The surface this nanobody covers is helical, with small and hydrophobic side chains in the middle and glutamates around the rim. It belongs to a plasmid stabilization system protein from Anaerovibrio, and the sequence may be just one domain.

Target: MKYTVIVSPNAKEQLVTKAAELTIVQDEALGQKFIDAFISGKESLENMPERGARRLKYLPPMYRLIPFWLHLWLVYRVNKKEKVVYIDLVLDDRSDYGSLFDT

Starting nanobody: QVQLVETGGGLVQAGGSLRLSCAASGSISSIDFMGWFRQAPGKEREFVATIYLGRGKTYYADSVKGRFTISRDNGKNMVYLQMHSLKPEDTAIYYCAAFEFDLDTLGKLYKYWGQGTQVTVSS

Folding the sequences together gives this model.
């Protein structure tokens, strides 16, 4: 029923780096809001993880994405047999849009 | 469960140099960033510099770029702030800080502060 969600080392580094930038430059409350938004997104993938769009032009077709923060998306894959979700990448949609979406 | 101890503060003439050290002890394996903040009399505590303990990426406040260098000792969880070209405006209590981002369990930011060390730059 409930999927186990695993954050890969690469995604964890991206998340921690962003959280630190917000905390250090802005304030602790902003950093905590970012962490809360990530946890909410991560928890949402424990149930119905296959709802995320498969729209990433340059990634293997099993990758899906959901938004969790302004301009930031969790990029993940689902293993239905093992009931595991892997969050492998955080993507900023202000980057090269042609590389994000299948046209 | 993290203790931070600053050393190396003191009195120095303008244009001089000083090196601050921070020793971290306790449950330190999960600390992601260590760094320095400072507080001058009558002002709010402000960011100075921080280092990511993973890959060693560094960040600086604009007011100290080019004059201050943050570094670390991987084996001992020591963080250093090398200060050059010191100005009277750098006079403050300097606090070591450590940050842990618990993304796996509680979704919490943990902060740890040292007691601070005084830096005084005379004109």
């Amino acid at each position: 029923m409930k999927y186990t969600v695993i954050v890969s080392p690469n995604a964890k580094e991206q998340l921690v780096t962003k959280a630190a930038e917000l905390t250090i430059v802005q304030d602790e409350a902003l950093g905590q809001k970012f962490i809360d938004a990530f946890i909410s997104g991560k928890e949402s993938l424990e149930n119905m993880p296959e709802r995320g769009a498969r729209r990433l032009k340059y990634l293997p077709p099993m990758y899906r994405l959901i938004p969790f923060w302004l301009h930031l998306w969790l990029v993940y894959r689902v293993n239905k047999k093992e009931k595991v979700v892997y969050i492998d990448l955080v993507l900023d949609d202000r980057s090269d849009y042609g590389s994000l979406f299948d046209t | 469960q993290v203790q931070l101890v600053e050393t190396g503060g003191g009195l120095v003439q303008a244009g001089g140099s000083l090196r601050l050290s921070c020793a971290a002890s306790g449950s330190i394996s999960s600390i992601d960033f260590m760094g320095w903040f400072r507080q001058a009399p009558g002002k709010e505590r402000e960011f100075v510099a921080t280092i990511y303990l993973g890959r060693g990426k560094t960040y600086y406040a604009d007011s100290v770029k080019g004059r201050f260098t943050i570094s670390r000792d991987n084996g001992k969880n020591m963080v250093y702030l090398q200060m050059h070209s010191l100005k009277p405006e750098d006079t403050a209590i300097y606090y070591c800080a450590a940050f842990e981002f618990d993304l796996d369990t509680l979704g919490k930011l943990y902060k740890y502060w040292g007691q601070g060390t005084q830096v005084t730059v005379s004109s």

Residues are numbered sequentially along each chain, without an antibody numbering scheme. All structures and outcomes here are computed, so any effect on binding, however believable, is an unmeasured prediction.

At the start, the binder's CDR1 lies against target V16, T17 and A20, its CDR2 reaches target E13, and its CDR3 spreads from target L15 to F38. Each round applies one or more swaps to the running best.

Round 1 tries R55N in CDR2, and the design ranks about level with the start. The arginine's salt bridge to target E13 becomes a hydrogen bond from asparagine. A neutral polar partner for that glutamate seems adequate here, but the swap is not kept.

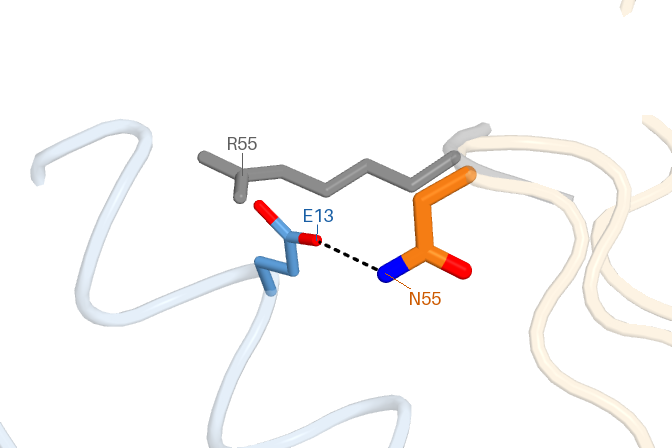
R55N beside target E13, with the old side chain in gray, the new one in orange and target residues in blue. In every panel, a dashed line is a polar contact in that particular model; the discussion ignores those that don't recur across predictions.

Round 2 makes Y52K, also in CDR2, and the ranking hardly moves. The tyrosine rests against target E13 and V16, whereas the lysine only grazes them and T17, forming no salt bridge. New contacts elsewhere, such as binder Y59 with target V25, may offset the lost ring. Y52 stays.

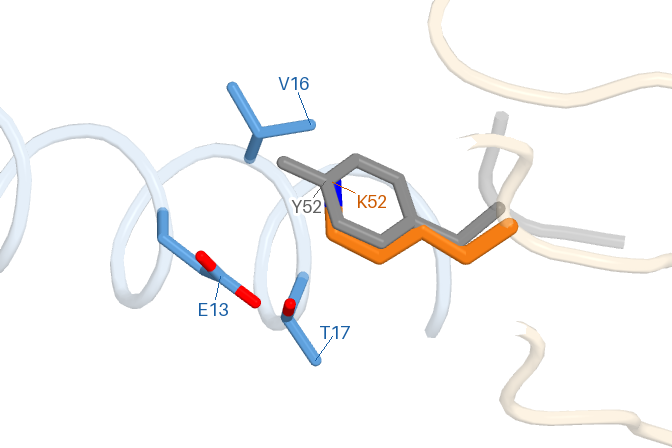
Y52K with target E13, V16 and T17.

Round 3 combines D32E in CDR1, R55L in CDR2 and D104E in CDR3, and scores far below the running best. Beforehand, binder D32 touches target V16, R55 pairs with target E13, and D104 skims target V7 and K42. Afterwards the binder cannot be placed reliably. Leucine cannot offer E13 a polar partner, but no single swap can be blamed.

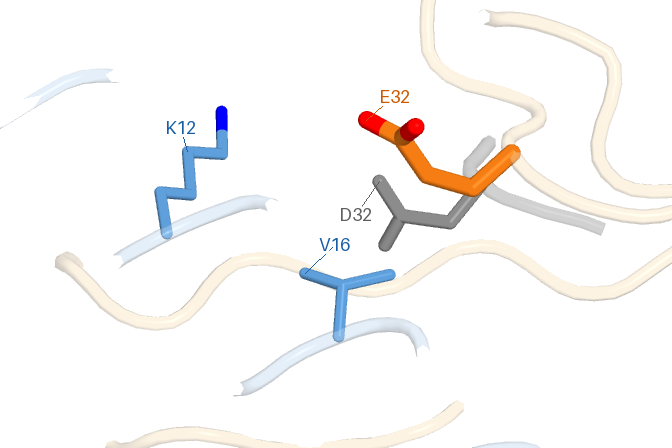
D32E with target K12 and V16.

Round 4 brings F99Y, T105P and L109I, all in CDR3, and the result ranks better. Y99 settles against target T23 and I24, where the phenylalanine had no lasting contact, and P105 brushes target I39. I109 keeps the leucine's contact with target T23 and adds side-chain contact with Q32 and I35, though the backbone hydrogen bond to Q32 drops out. Binder D104 also gains a salt bridge to target K42. Fuller coverage of the helical face may explain the gain, but the credit is shared, and all three swaps carry forward.

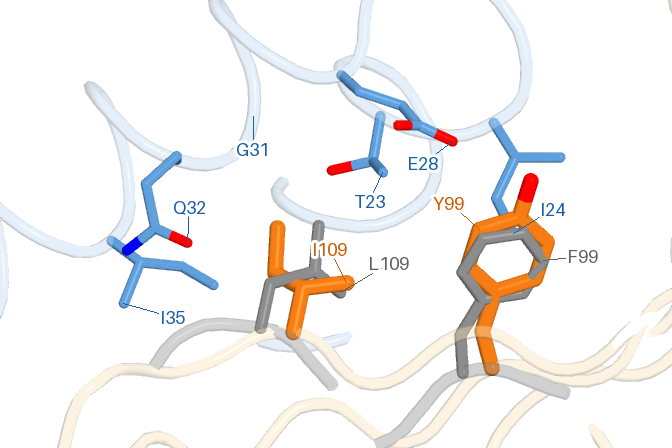
L109I and F99Y with target T23, I24, E28, G31, Q32 and I35.

In round 5, G54K in CDR2 scores above the running best. Glycine offers the target nothing here, while lysine lies along target E13 and forms a salt bridge with it, as binder Y52 loses its hold on that residue. Another positive charge beside this glutamate is the likely benefit. K54 is kept.

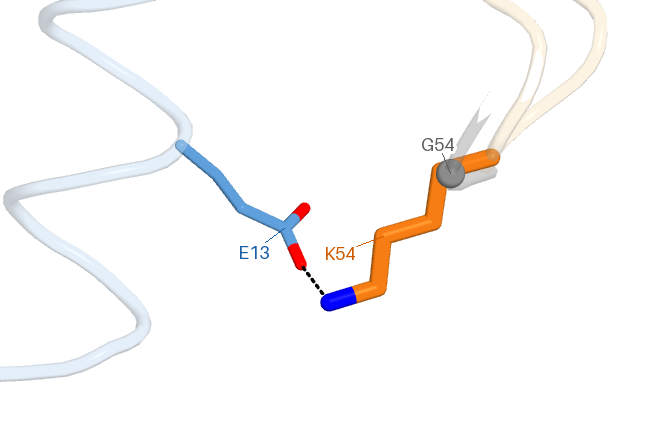
G54K with target E13.

Round 6 tests S30G in CDR1, which ranks much the same as the running best. Neither serine nor glycine engages the target, so the hydroxyl seems dispensable. The swap is set aside.

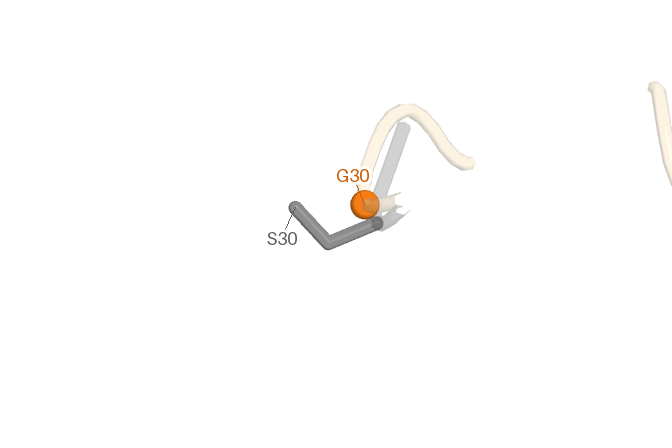
S30G, with no target residue near enough to draw.

With K108R in CDR3, round 7 also scores about even. One positive side chain replaces another, and neither holds a contact with the target. K108 remains.

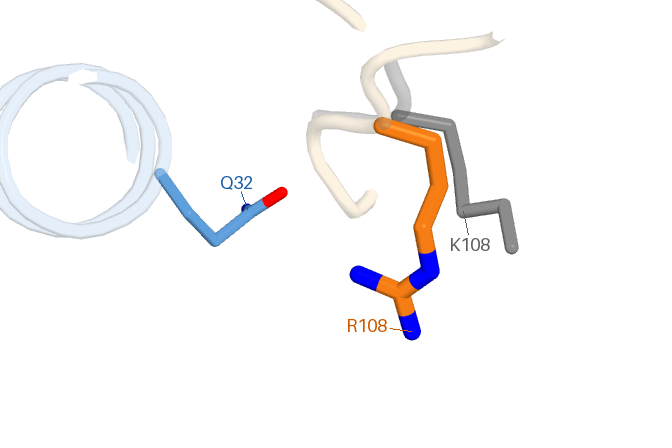
K108R with target Q32.

Round 8, I28T in CDR1, leaves the ranking essentially unchanged. Both residues stay off the interface, and a new contact between binder F33 and target T17 brings no evident benefit. I28 remains.

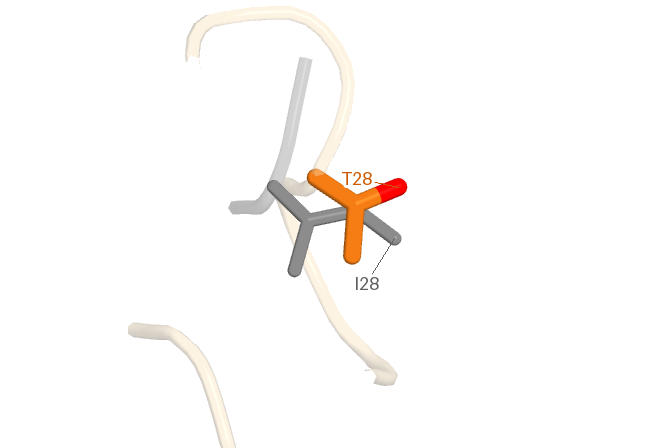
I28T, with no target residue near enough to draw.

Round 9 puts L103S into CDR3, and the design ranks worse. Leucine nestles among target L15, V16 and I35, while serine merely skims K12. The interface rearranges too: binder L106 reaches target F38, but binder F101 leaves target I24. A small polar residue probably cannot cover this hydrophobic patch, so L103 stays.

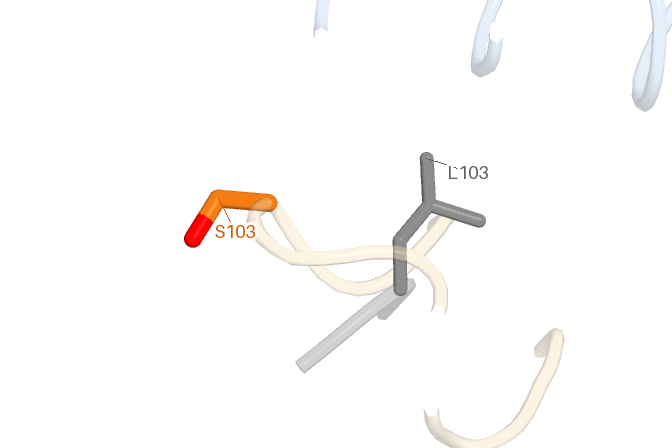
L103S, with the old binder laid onto the new pose and no target residue near enough to draw.

Round 10 joins R55S and Y59I in CDR2 with I109L in CDR3, and ranks far worse. Serine gives up the salt bridge to target E13. Isoleucine at 59 loses the tyrosine's hydrogen bond to target E21 and its contact with E21 and V25. Leucine at 109 retains target T23 but not I35. Several parts of the interface thin out together, so the cost cannot be divided among the swaps, and none is kept.

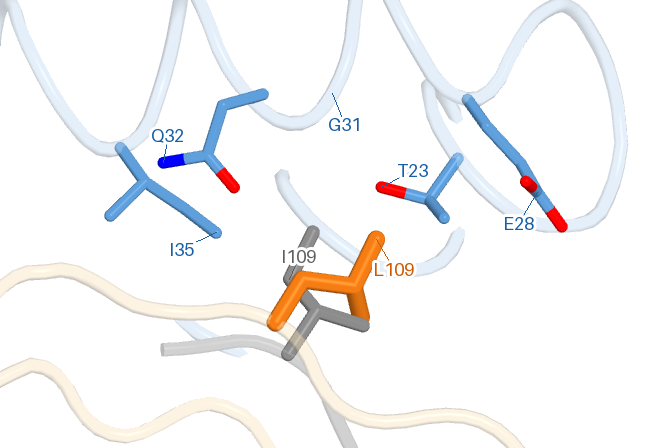
I109L with target T23, E28, G31, Q32 and I35.

Round 11 tries T50V and Y52K in CDR2 with F101H in CDR3, scoring far below the running best. V50 touches target I24 just as threonine does, and K52 gains a salt bridge to target E13 and a hydrogen bond to T17. H101 still covers target V16, A19 and A20, but it loses I24 and meets T23 through a hydrogen bond. A polar ring in this hydrophobic center is a plausible culprit, though it is not tested alone. The added polar bonds do not save the design.

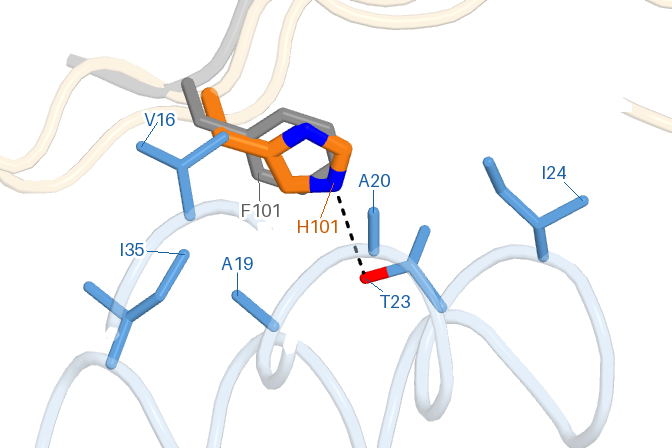
F101H with target V16, A19, A20, T23, I24 and I35.

In round 12, K54G in CDR2 comes with L103A and K111E in CDR3, and the trio ranks far worse. Glycine removes a salt bridge to target E13, and alanine no longer reaches target L15, V16 or I35. E111 replaces the lysine's salt bridge to target E28 with a nearby like charge. Each could hurt, and the first two echo rounds 5 and 9. All are dropped.

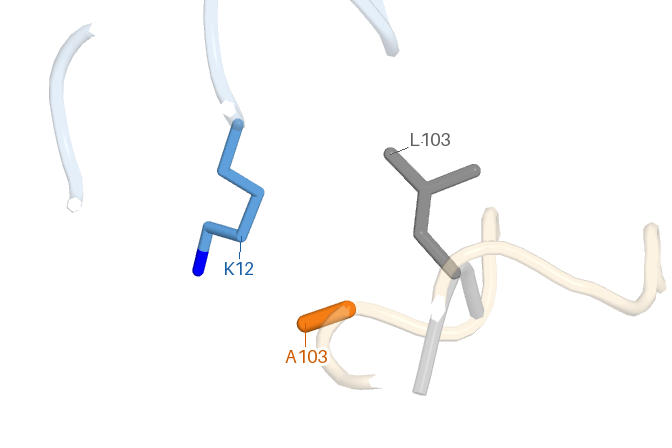
L103A near target K12, with the old binder laid onto the new pose.

Round 13 makes L106G in CDR3, and it ranks better. The leucine has no stable contact, and glycine only brushes target I39, so the benefit is probably indirect. Binder I109 now also meets target G31 and Q32, and binder F33 meets target T17, while the L103 contact with target V16 and the D104 salt bridge to target K42 disappear. Glycine's flexibility may let the loop sit more comfortably. G106 joins the running best.

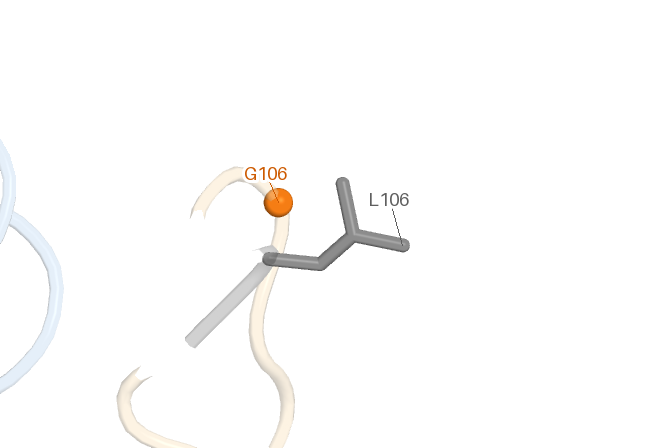
L106G, with no target residue near enough to draw.

Round 14 combines Y52R in CDR2 with G106D and I109L in CDR3, and scores far below the running best. Arginine turns a glancing contact into a salt bridge with target E13 and a hydrogen bond with T17. Aspartate, like glycine, only skims target I39. Leucine keeps target T23 but loses G31, Q32 and I35, and binder F33 slips off target V16 and T17. The lost packing may outweigh the new bonds, though the swaps cannot be separated. None is retained.

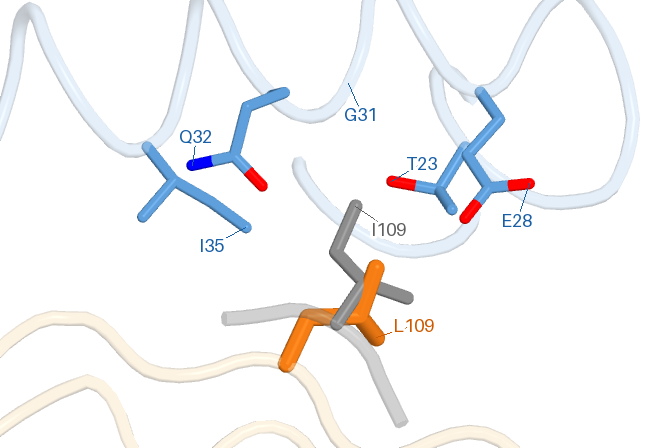
I109L with target T23, E28, G31, Q32 and I35.

Round 15 tests F33Y in CDR1, which scores on a par with the running best. The ring still covers target V16, A20 and I24, though no longer T17, and binder I109 gains a backbone hydrogen bond to target Q32. The hydroxyl appears tolerated without helping, and F33 stays.

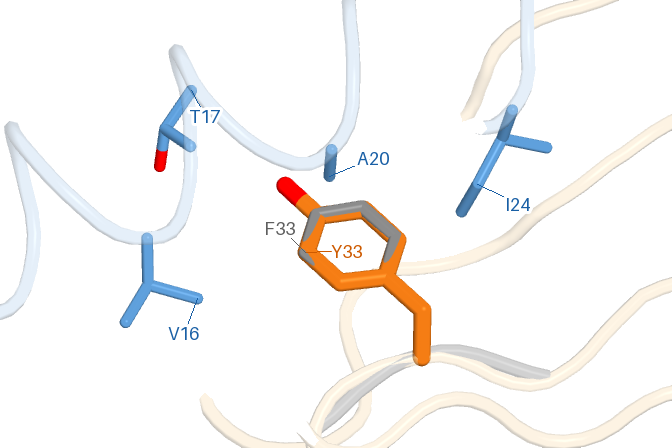
F33Y with target V16, T17, A20 and I24.

At the same position, round 16 tries F33I, and this ranks worse. Where phenylalanine spans target V16, T17, A20 and I24, isoleucine just grazes A20. Binder K54 also loses its salt bridge to target E13. Together with round 15, this suggests that the site needs the reach of an aromatic ring, and that hydrophobicity alone is not enough. The swap is discarded.

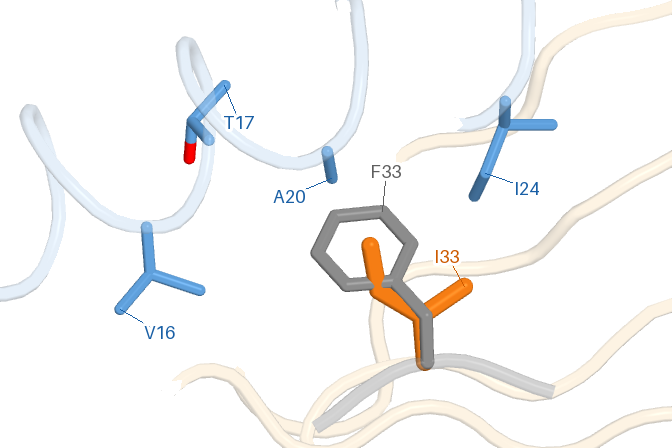
F33I with target V16, T17, A20 and I24.

Round 17 makes Y59F in CDR2, with no appreciable change in rank. The hydrogen bond to target E21 goes, but the ring stays against E21 and V25 and adds T17. The ring therefore seems to matter more than its hydroxyl. Y59 remains.

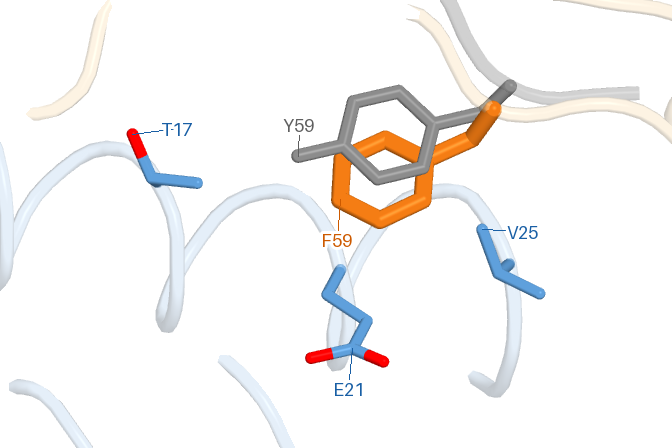
Y59F with target T17, E21 and V25.

Round 18 tries D32E alone, and it scores about the same as the running best. Either acid leans on target V16, and D32 stays. This points toward the other swaps, or the combination, as the trouble in round 3, although the surrounding design has since changed.

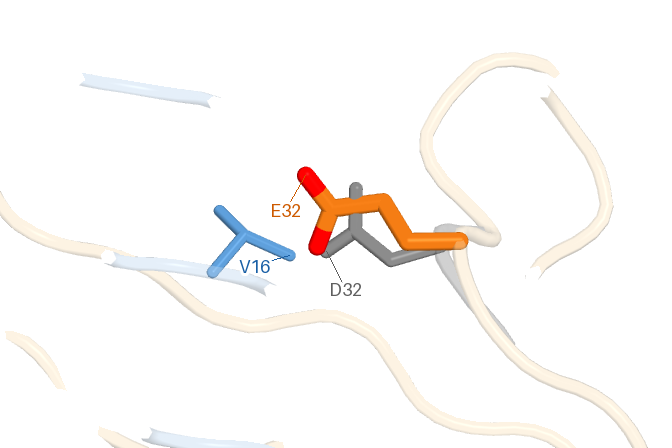
D32E with target V16.

Round 19 groups D32N in CDR1, Y52F in CDR2 and I109N in CDR3, and ranks far worse. Beforehand, binder D32 touches target V16, Y52 skims E13, V16 and T17, and I109 lies against T23, G31, Q32 and I35. The variant has no trustworthy modelled placement, so its contacts cannot be read. Making position 109 polar is a reasonable suspect, but remains unproven.

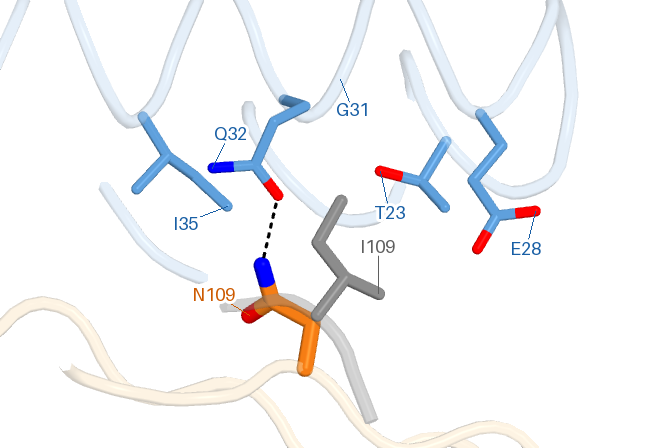
I109N with target T23, E28, G31, Q32 and I35.

The overall best is the design from round 13, carrying G54K, F99Y, T105P, L106G and L109I. It ranks far better than the start, and its interface is predicted with confidence.

Final nanobody: QVQLVETGGGLVQAGGSLRLSCAASGSISSIDFMGWFRQAPGKEREFVATIYLKRGKTYYADSVKGRFTISRDNGKNMVYLQMHSLKPEDTAIYYCAAYEFDLDPGGKIYKYWGQGTQVTVSS

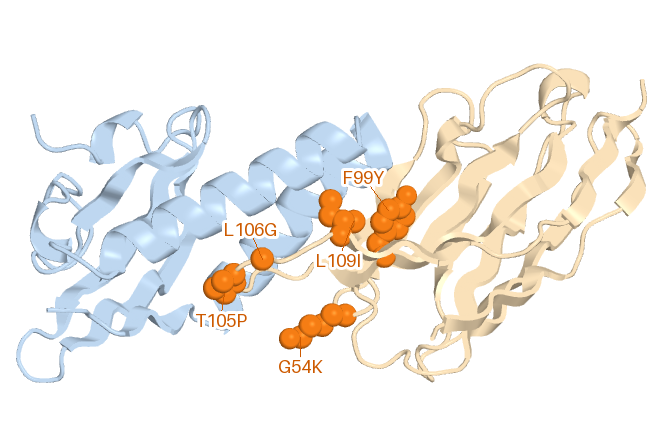
The whole final complex, with the target in pale blue, the binder in pale orange and side chains that differ from the start as orange spheres.

For this target, the predictions favor broad hydrophobic coverage of the helical face. Single swaps support an aromatic ring at binder 33, over target V16, A20 and I24, and leucine at binder 103, against target L15, I35 and F38. Binder F101 spans target V16 to I24, Y99 adjoins target T23 and I24, and I109 reaches target G31, Q32 and I35, though evidence for these three comes only from grouped swaps. Binder F37, F47 and T50 also surround target I24.

At the rim, the predictions favor lysine at binder 54 facing target E13, and accept arginine or asparagine at 55. Binder K111 complements target E28, and either tyrosine or phenylalanine at 59 covers target E21 and V25. Glycine is preferred to leucine at binder 106, while the swaps at 28, 30 and 108 make little difference.

The predictions argue against a small polar residue at 103 or isoleucine at 33. Less directly, they discourage polar residues at 101 and 109, a return to leucine at 109, and an acid facing target E28. In these models, extra salt bridges at the rim do not make up for lost packing in the center.